Swapping side chains in a minibinder against an archaeal Nudix protein

The target, an archaeal Nudix hydrolase domain-containing protein: MQEIRNMAAAIIIEGNKILLVHNTKHNSLRIEPPGGKKEEFEIFEECAVRETMEELGISIKVKNLFGVYGTDSPEGRFEVHMFLSEITGGEISLKEKDKISDYSWYSYNDLKELASKKILVPNMCSAMPELLKLLNG

The starting minibinder, 64 residues long: MSGLTPQQREDLEFLRLIQRLRRKMEREHENGNPVLLAILERIIERMKASERYREIRERYGLPD

This is the structural model for those sequences.
């Protein structure tokens, strides 16, 4: 049985849009929330905060766990702990340009388009029904 | 893999992780990033407070 590894990510919603990054690390575009692999002695909320700062240069406050969703990547299978979060400081800037080529704010309809193009990561696809409650306002 | 027992390999990986995190802390201190510095400090504190670290220090006679 292959072991499932853990990631954490930040769900940041402003103006009925969600902040997502363009991951190009493996020669293909994957649209995903800011986040990454959890370190062994790190807690999940710390991971979401750390990865968001490393990728986008912003500080966030974690409000609560949004949900845990599976994903697949070239590096294996992961469970992604996704946390509803708010930006508390900094201006968005790309800090890891070799892995993250861009970012954008996406509406729910944008998410549907991304999913139809198969560039929205599986954990986001799985989260869409719950995200509709937050993005349809 | 050559010459290390499974226990020695696990111990080395644990110590290398602490070393990697310390180097990252040095970079974040130089960059003036208190958010990342605080998180990295907490991770290292947990590692050093762990039973695993205590066992490694005892196994190899390392100082606290």
């Amino acid at each position: 049985m292959q072991e499932i590894r853990n990631m954490a990510a930040a769900i940041i919603i402003e103006g009925n849009k969600i902040l997502l990054v363009h991951n190009t690390k493996h020669n293909s575009l994957r649209i995903e929330p800011p986040g990454g692999k959890k370190e062994e002695f790190e807690i999940f909320e710390e991971c979401a905060v750390r990865e968001t700062m490393e990728e986008l240069g912003i500080s966030i406050k974690v409000k609560n766990l949004f949900g845990v969703y599976g994903t697949d990547s070239p590096e294996g299978r992961f469970e992604v702990h996704m946390f509803l979060s708010e930006i508390t400081g900094g201006e968005i800037s790309l800090k890891e340009k070799d892995k993250i080529s861009d970012y954008s704010w996406y509406s729910y309809n944008d998410l549907k388009e991304l999913a139809s193009k198969k560039i929205l990561v599986p954990n986001m696809c799985s989260a869409m029904p719950e995200l509709l409650k937050l993005l349809n306002g | 893999m050559s010459g290390l027992t499974p226990q020695q390999r696990e111990d080395l990986e644990f110590l290398r992780l602490i070393q990697r995190l310390r180097r990252k802390m040095e970079r974040e201190h130089e960059n003036g990033n208190p958010v990342l510095l605080a998180i990295l400090e907490r991770i290292i504190e947990r590692m050093k407070a762990s039973e695993r670290y205590r066992e490694i220090r005892e196994r190899y006679g390392l100082p606290d």

The site on the target had two parts: an acidic loop, where Glu39, Glu40 and Glu42 flank Phe41, and a helix carrying Glu46, Val49, Arg50, Met53 and Glu54. The starting binder gathered Phe14, Ile43, Arg46, Met47 and Ser50 around the target's Phe41, laid Val35, Leu36 and Ile39 along the helix, and paired basic side chains with several glutamates.

All structures and effects on binding here were computed, so they are plausible guesses rather than measurements. Each design was made from the best one so far, called the parent.

1. R20F+K24D+I43H was predicted to be very harmful. In the parent, Arg20 and Lys24 formed salt bridges with target Glu39 and Glu54, while Ile43 rested on Phe41 and Glu42. The variant could not be placed reliably. Losing positive charge beside an acidic site was a plausible cause, but so was disturbing the packing.

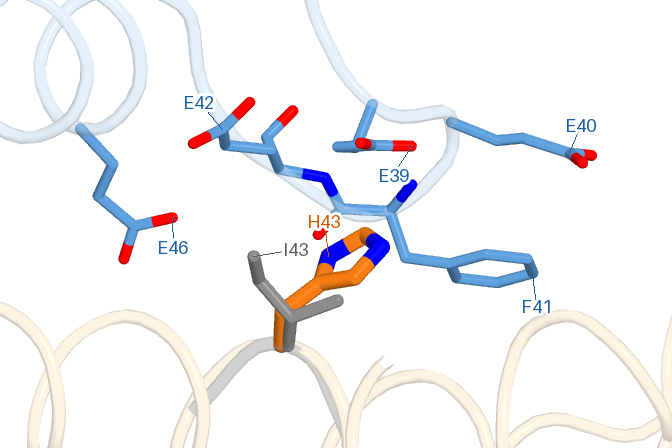
I43H laid onto the parent's pose near target Glu39, Phe41 and Glu42, with the old side chain gray, the new one orange and target residues blue. In every panel, a dashed line is a polar contact in that particular model; the text counts only contacts that most of the models share.

2. I43A alone ranked far lower. Alanine has only a methyl group where the binder's isoleucine had reached from the second helix to target Phe41 and Glu42. No dependable pose emerged, suggesting that the interface needed some bulk here.

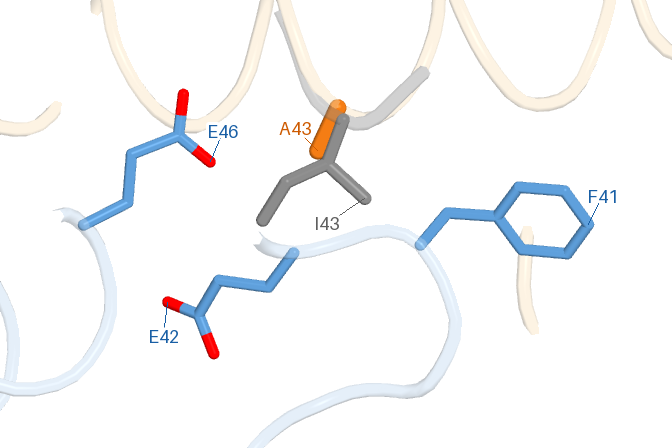
I43A laid onto the parent's pose, beside target Phe41, Glu42 and Glu46.

3. S2P+N33D+I43Q was predicted to bind far worse. The binder's Ser2 had no regular partner, its loop residue Asn33 had touched target Met53, and glutamine put a polar amide where Ile43 had met Phe41. Again the pose was uncertain, and the blame could not be divided among the swaps.

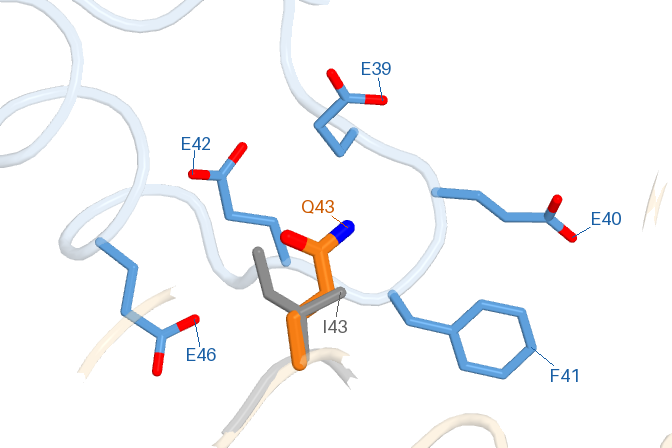
I43Q laid onto the parent's pose, by target residues Glu39 to Glu42.

4. I43R was predicted to be beneficial, and it became the parent. Like isoleucine, the arginine lay against target Phe41, but it also made a salt bridge with Glu39 and a hydrogen bond to the backbone of Glu40. It probably suited this loop because its hydrocarbon stem could pack while its charged tip reached polar partners.

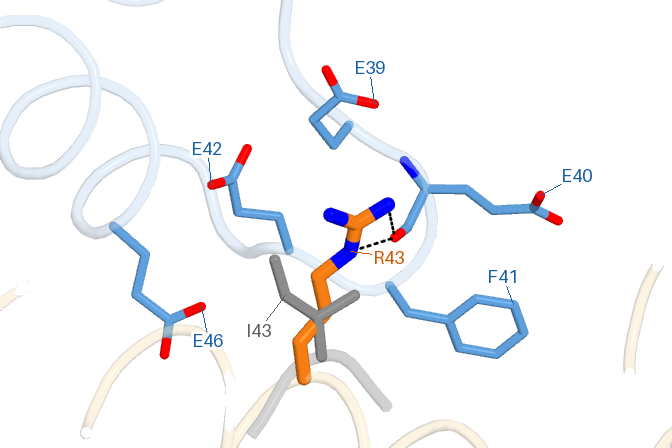
I43R with target Glu39, Glu40, Phe41 and Glu42.

5. R43H was expected to hurt badly. The binder moved to another pose, and histidine kept none of arginine's contacts with target Glu39, Glu40 and Phe41. A shorter, mostly uncharged ring presumably could not span the same partners.

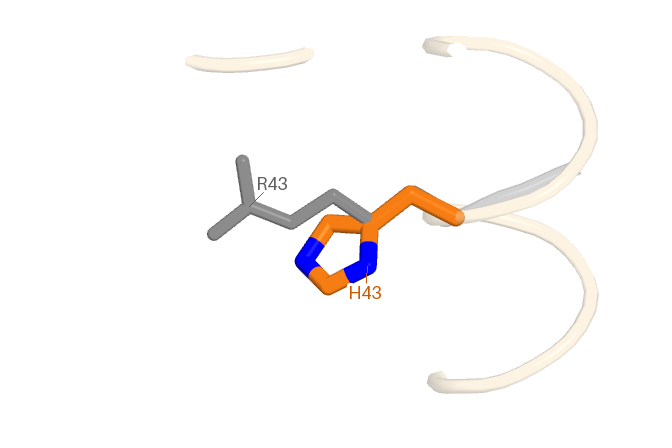
R43H, with the parent laid onto the new pose.

6. K24R+E26A+L40T ranked higher, and all three swaps were carried forward. On the binder's first helix, Lys24 had by now no lasting contact, whereas Arg24 formed a salt bridge with target Glu39, despite lying near the positive Arg50. Positions 26 and 40 stayed off the target. Elsewhere, binder Leu17 met Glu40 and Arg43 met Glu42, while Ser50 left Phe41. The new bridge was a tempting explanation, though this design did not isolate it.

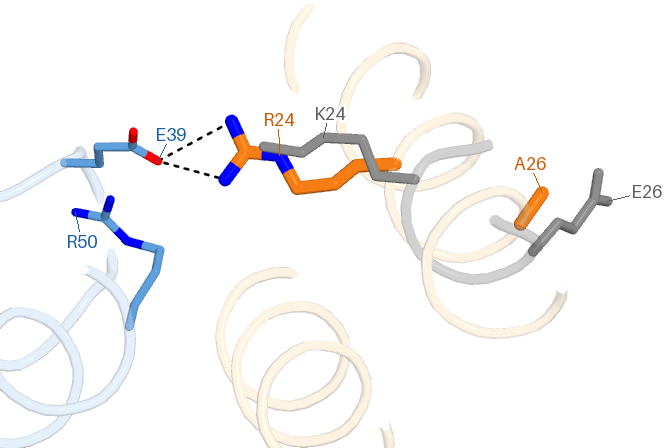
K24R and E26A, with target Glu39 and Arg50.

7. V35L+I39V+R43M was predicted to be strongly deleterious. Binder residue 35 shifted from target Met53 to Val49 and Ser59. The smaller Val39 kept Glu46 but lost Val49 and Arg50, and Met43 touched the loop without arginine's salt bridge, hydrogen bond or Phe41 contact. The hold on both parts of the site seemed to suffer.

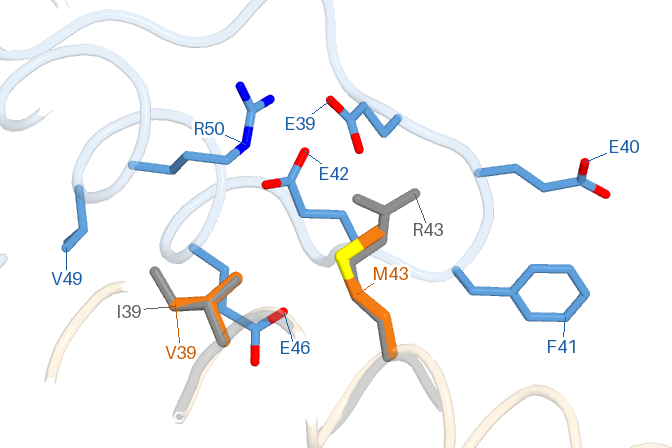
R43M and I39V, with target Glu39, Phe41, Glu46, Val49 and Arg50.

8. P6E+Q8E+E51P was predicted to be neutral, so the parent stayed. These positions in the binder's first and third helices had no stable contact with the target before or after, which may be why added charge and a proline were tolerated.

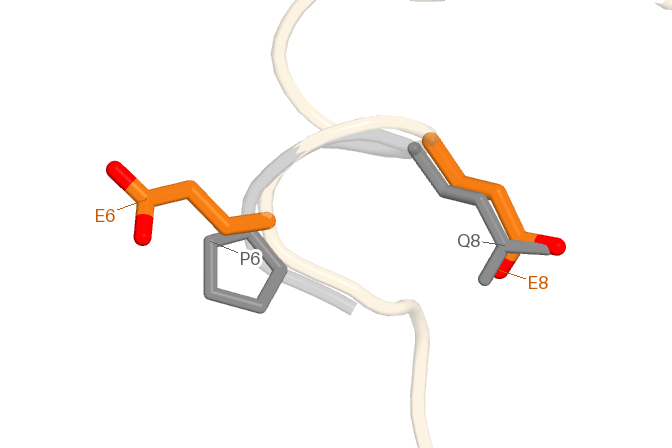
P6E and Q8E, with no target residue close enough to draw.

9. With R24H, the design was predicted to bind worse. Histidine lost the salt bridge to target Glu39, and the binder's Arg43 also slipped off Phe41. This single swap supported the idea that Arg24 was useful, even with a like charge nearby.

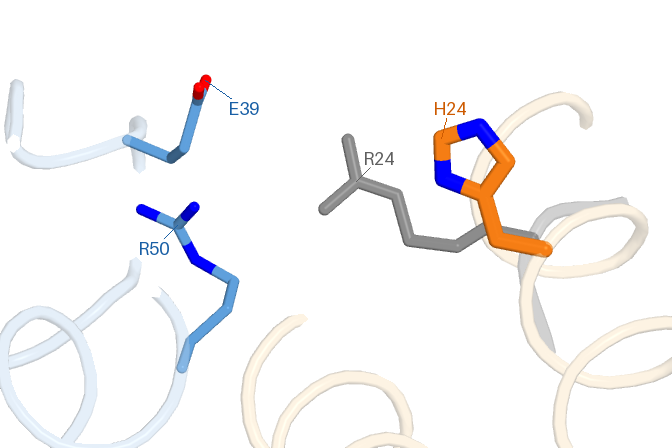
R24H beside target Glu39 and Arg50.

10. Q19M+N31D+I56F was predicted to be helpful and gave the next parent. None of these binder positions engaged the target, before or after. Elsewhere, binder Leu17 and Ser50 gained contact with target Phe41, while Asn33 eased away from Met53 and Arg43 stopped packing against Glu39 but kept its salt bridge. The effect may have been indirect, as the contacts did not clearly explain it.

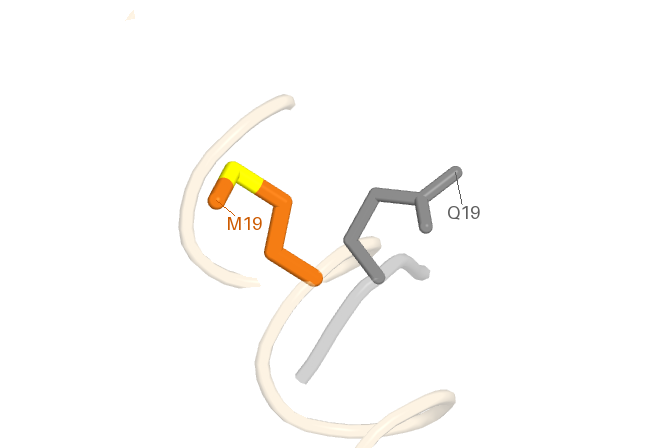
Q19M, with no target residue close enough to draw.

11. E28D+H29F+D64Q ranked about level with the parent and was not kept. The swaps lay off the interface, in the binder's first helix and at its tail. Binder Asn33 and Arg43 regained their packing against target Met53 and Glu39, to no evident benefit.

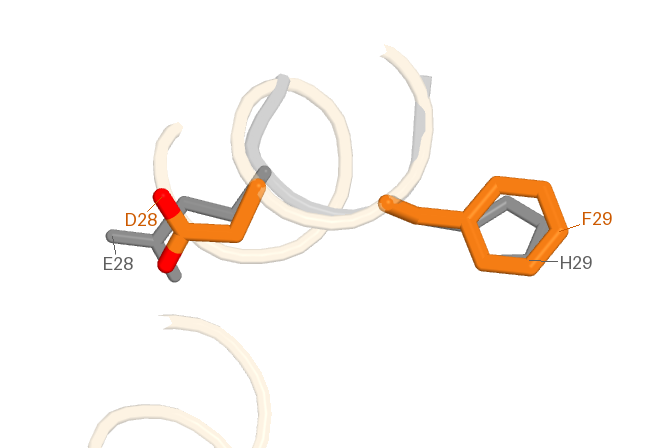
E28D and H29F, shown on the binder alone.

12. L17M+L36N+R43N ranked far lower. Binder Met17 kept target Phe41 but lost Glu40. Asn36 added a hydrogen bond to the backbone of target Arg50, though its neighbor Val35 lost Met53. The short, neutral Asn43 gave up arginine's polar links to Glu39 and Glu40. New contacts, including a bridge from binder Arg20 to Glu39, apparently could not compensate.

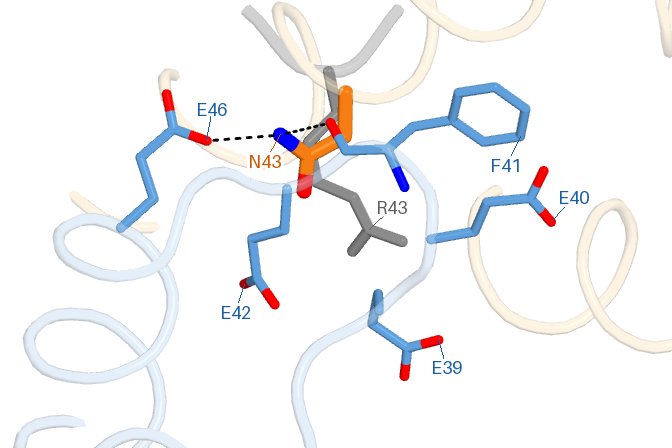
R43N with target Glu39, Glu40, Phe41 and Glu42.

13. E28F+R43M+M47A was expected to hurt. Binder position 28 remained out of contact, and Ala47 still touched target Phe41, with less side chain to offer. Met43 preserved packing against Phe41 and Glu42 but could not replace arginine's polar bonds. Either change may have outweighed a salt bridge gained between binder Arg52 and target Glu40.

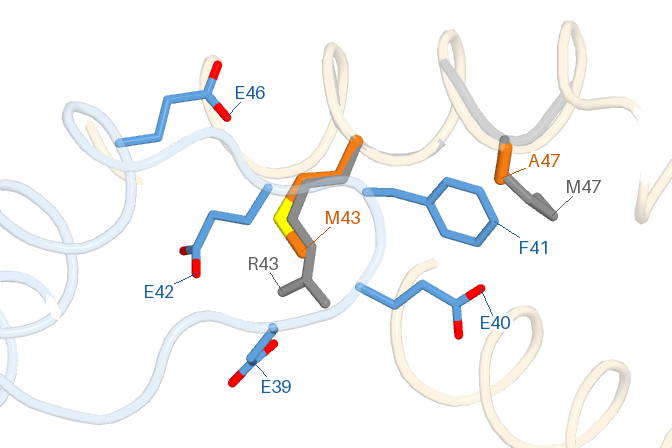
R43M and M47A around target residues Glu39 to Glu42.

14. R24K+N33F+M47R was predicted to be harmful. The binder docked differently, with none of the new residues holding the target. Gone were the bridge from Arg24 to target Glu39, Asn33's faint brush with Met53, and the packing of Met47 against Phe41. A charge may have been a poor substitute for that methionine, but it was not tested alone.

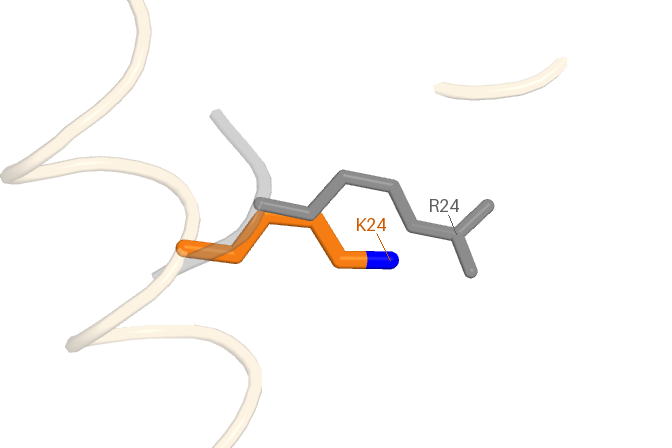
R24K, with the parent laid onto the new pose.

15. L36F+I39V+M47P was predicted to bind worse. In an altered pose, binder positions 36 and 39 left the target helix and position 47 left Phe41. Proline tends to disrupt helices, and the other swaps resized packing side chains, so several causes were possible.

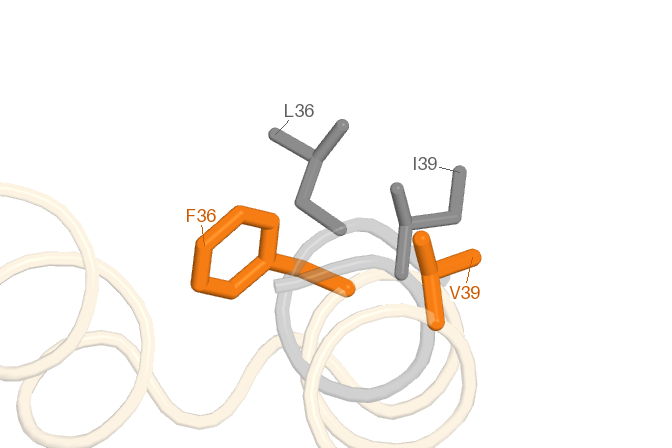
I39V and L36F, with the parent laid onto the new pose.

16. R24H+R42Q+R43I was predicted to be harmless, ranking about the same, and the parent stayed. The three binder arginines had bridged to target Glu39 and Glu46, and their replacements made no lasting contacts. Those losses did not explain the result. The pose had changed, however, so the tie said little about their worth in the parent's arrangement.

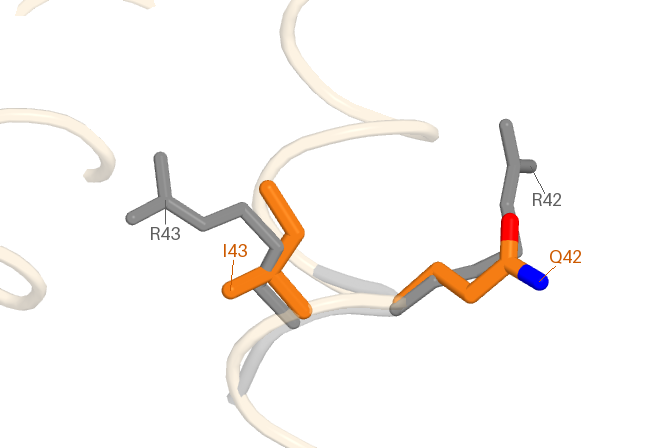
R43I and R42Q, with the parent laid onto the new pose.

17. R24F+L36M+I39F was predicted to be highly deleterious, and the binder could not be positioned with confidence. The swaps removed a partner for target Glu39 and reshaped the side chains that had fitted against Glu46, Val49, Arg50 and Met53. Lost charge and crowding were both reasonable suspects.

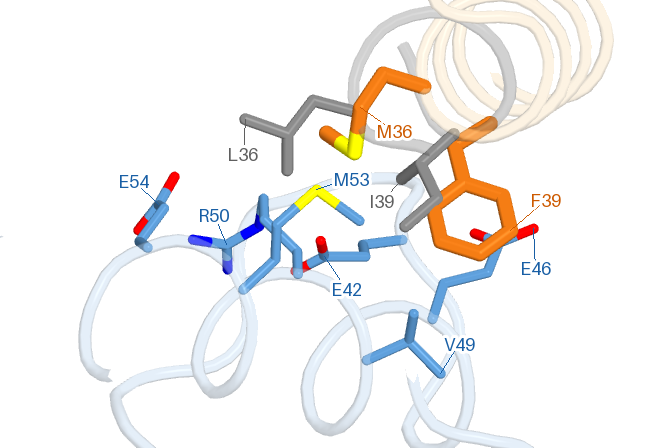
I39F and L36M, with target Glu46, Val49, Arg50 and Met53.

18. R46K ranked far lower. The binder's Arg46 had packed against target Phe41, hydrogen-bonded to its backbone and formed a salt bridge with target Glu46. Lysine kept only the packing. Positive charge alone seemed insufficient, probably because arginine's broad guanidinium group can serve two partners at once.

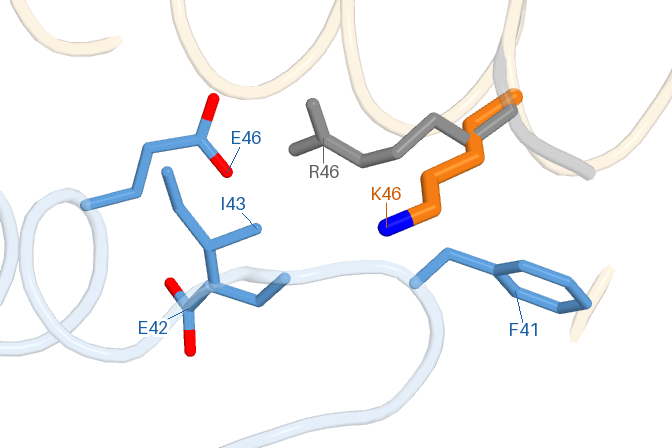
R46K with target Phe41, Glu42, Ile43 and Glu46.

The best overall was design 10, which carried Q19M+K24R+E26A+N31D+L40T+I43R+I56F. It ranked far above the start and had a confidently predicted interface.

Its sequence: MSGLTPQQREDLEFLRLIMRLRRRMAREHEDGNPVLLAITERRIERMKASERYREFRERYGLPD

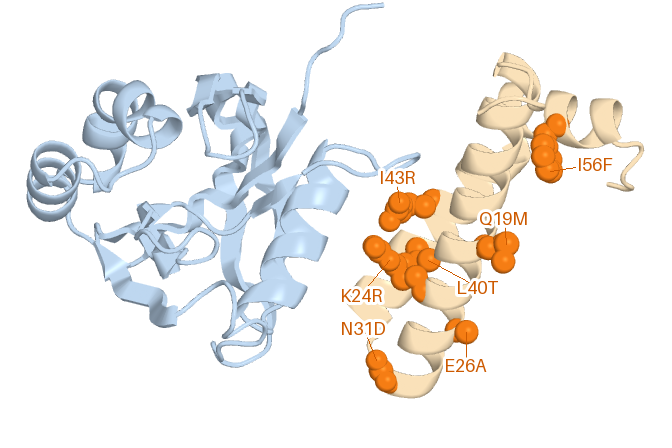
The final complex, with the target pale blue, the binder pale orange and side chains that differ from the start as orange spheres.

For this target, the predictions favored arginines facing the acidic loop and its adjoining helix. Single swaps made the clearest case for binder Arg43, reaching Glu39 and the Glu40 backbone, and Arg46, reaching Glu46 and the Phe41 backbone. They also supported Arg24 as another partner for Glu39. Binder Arg42 bridged to Glu46 too, but was never tested alone.

The favored packing put binder Phe14, Leu17, Met47 and Ser50 around target Phe41, and the aliphatic Val35, Leu36 and Ile39 along the target helix, although that evidence came only from contacts and combined swaps. To keep this pose, the predictions argued against replacing Arg24, Arg43 or Arg46 (the last even with lysine) and, more tentatively, against changing the size or polarity of binder residues 36, 39 and 47.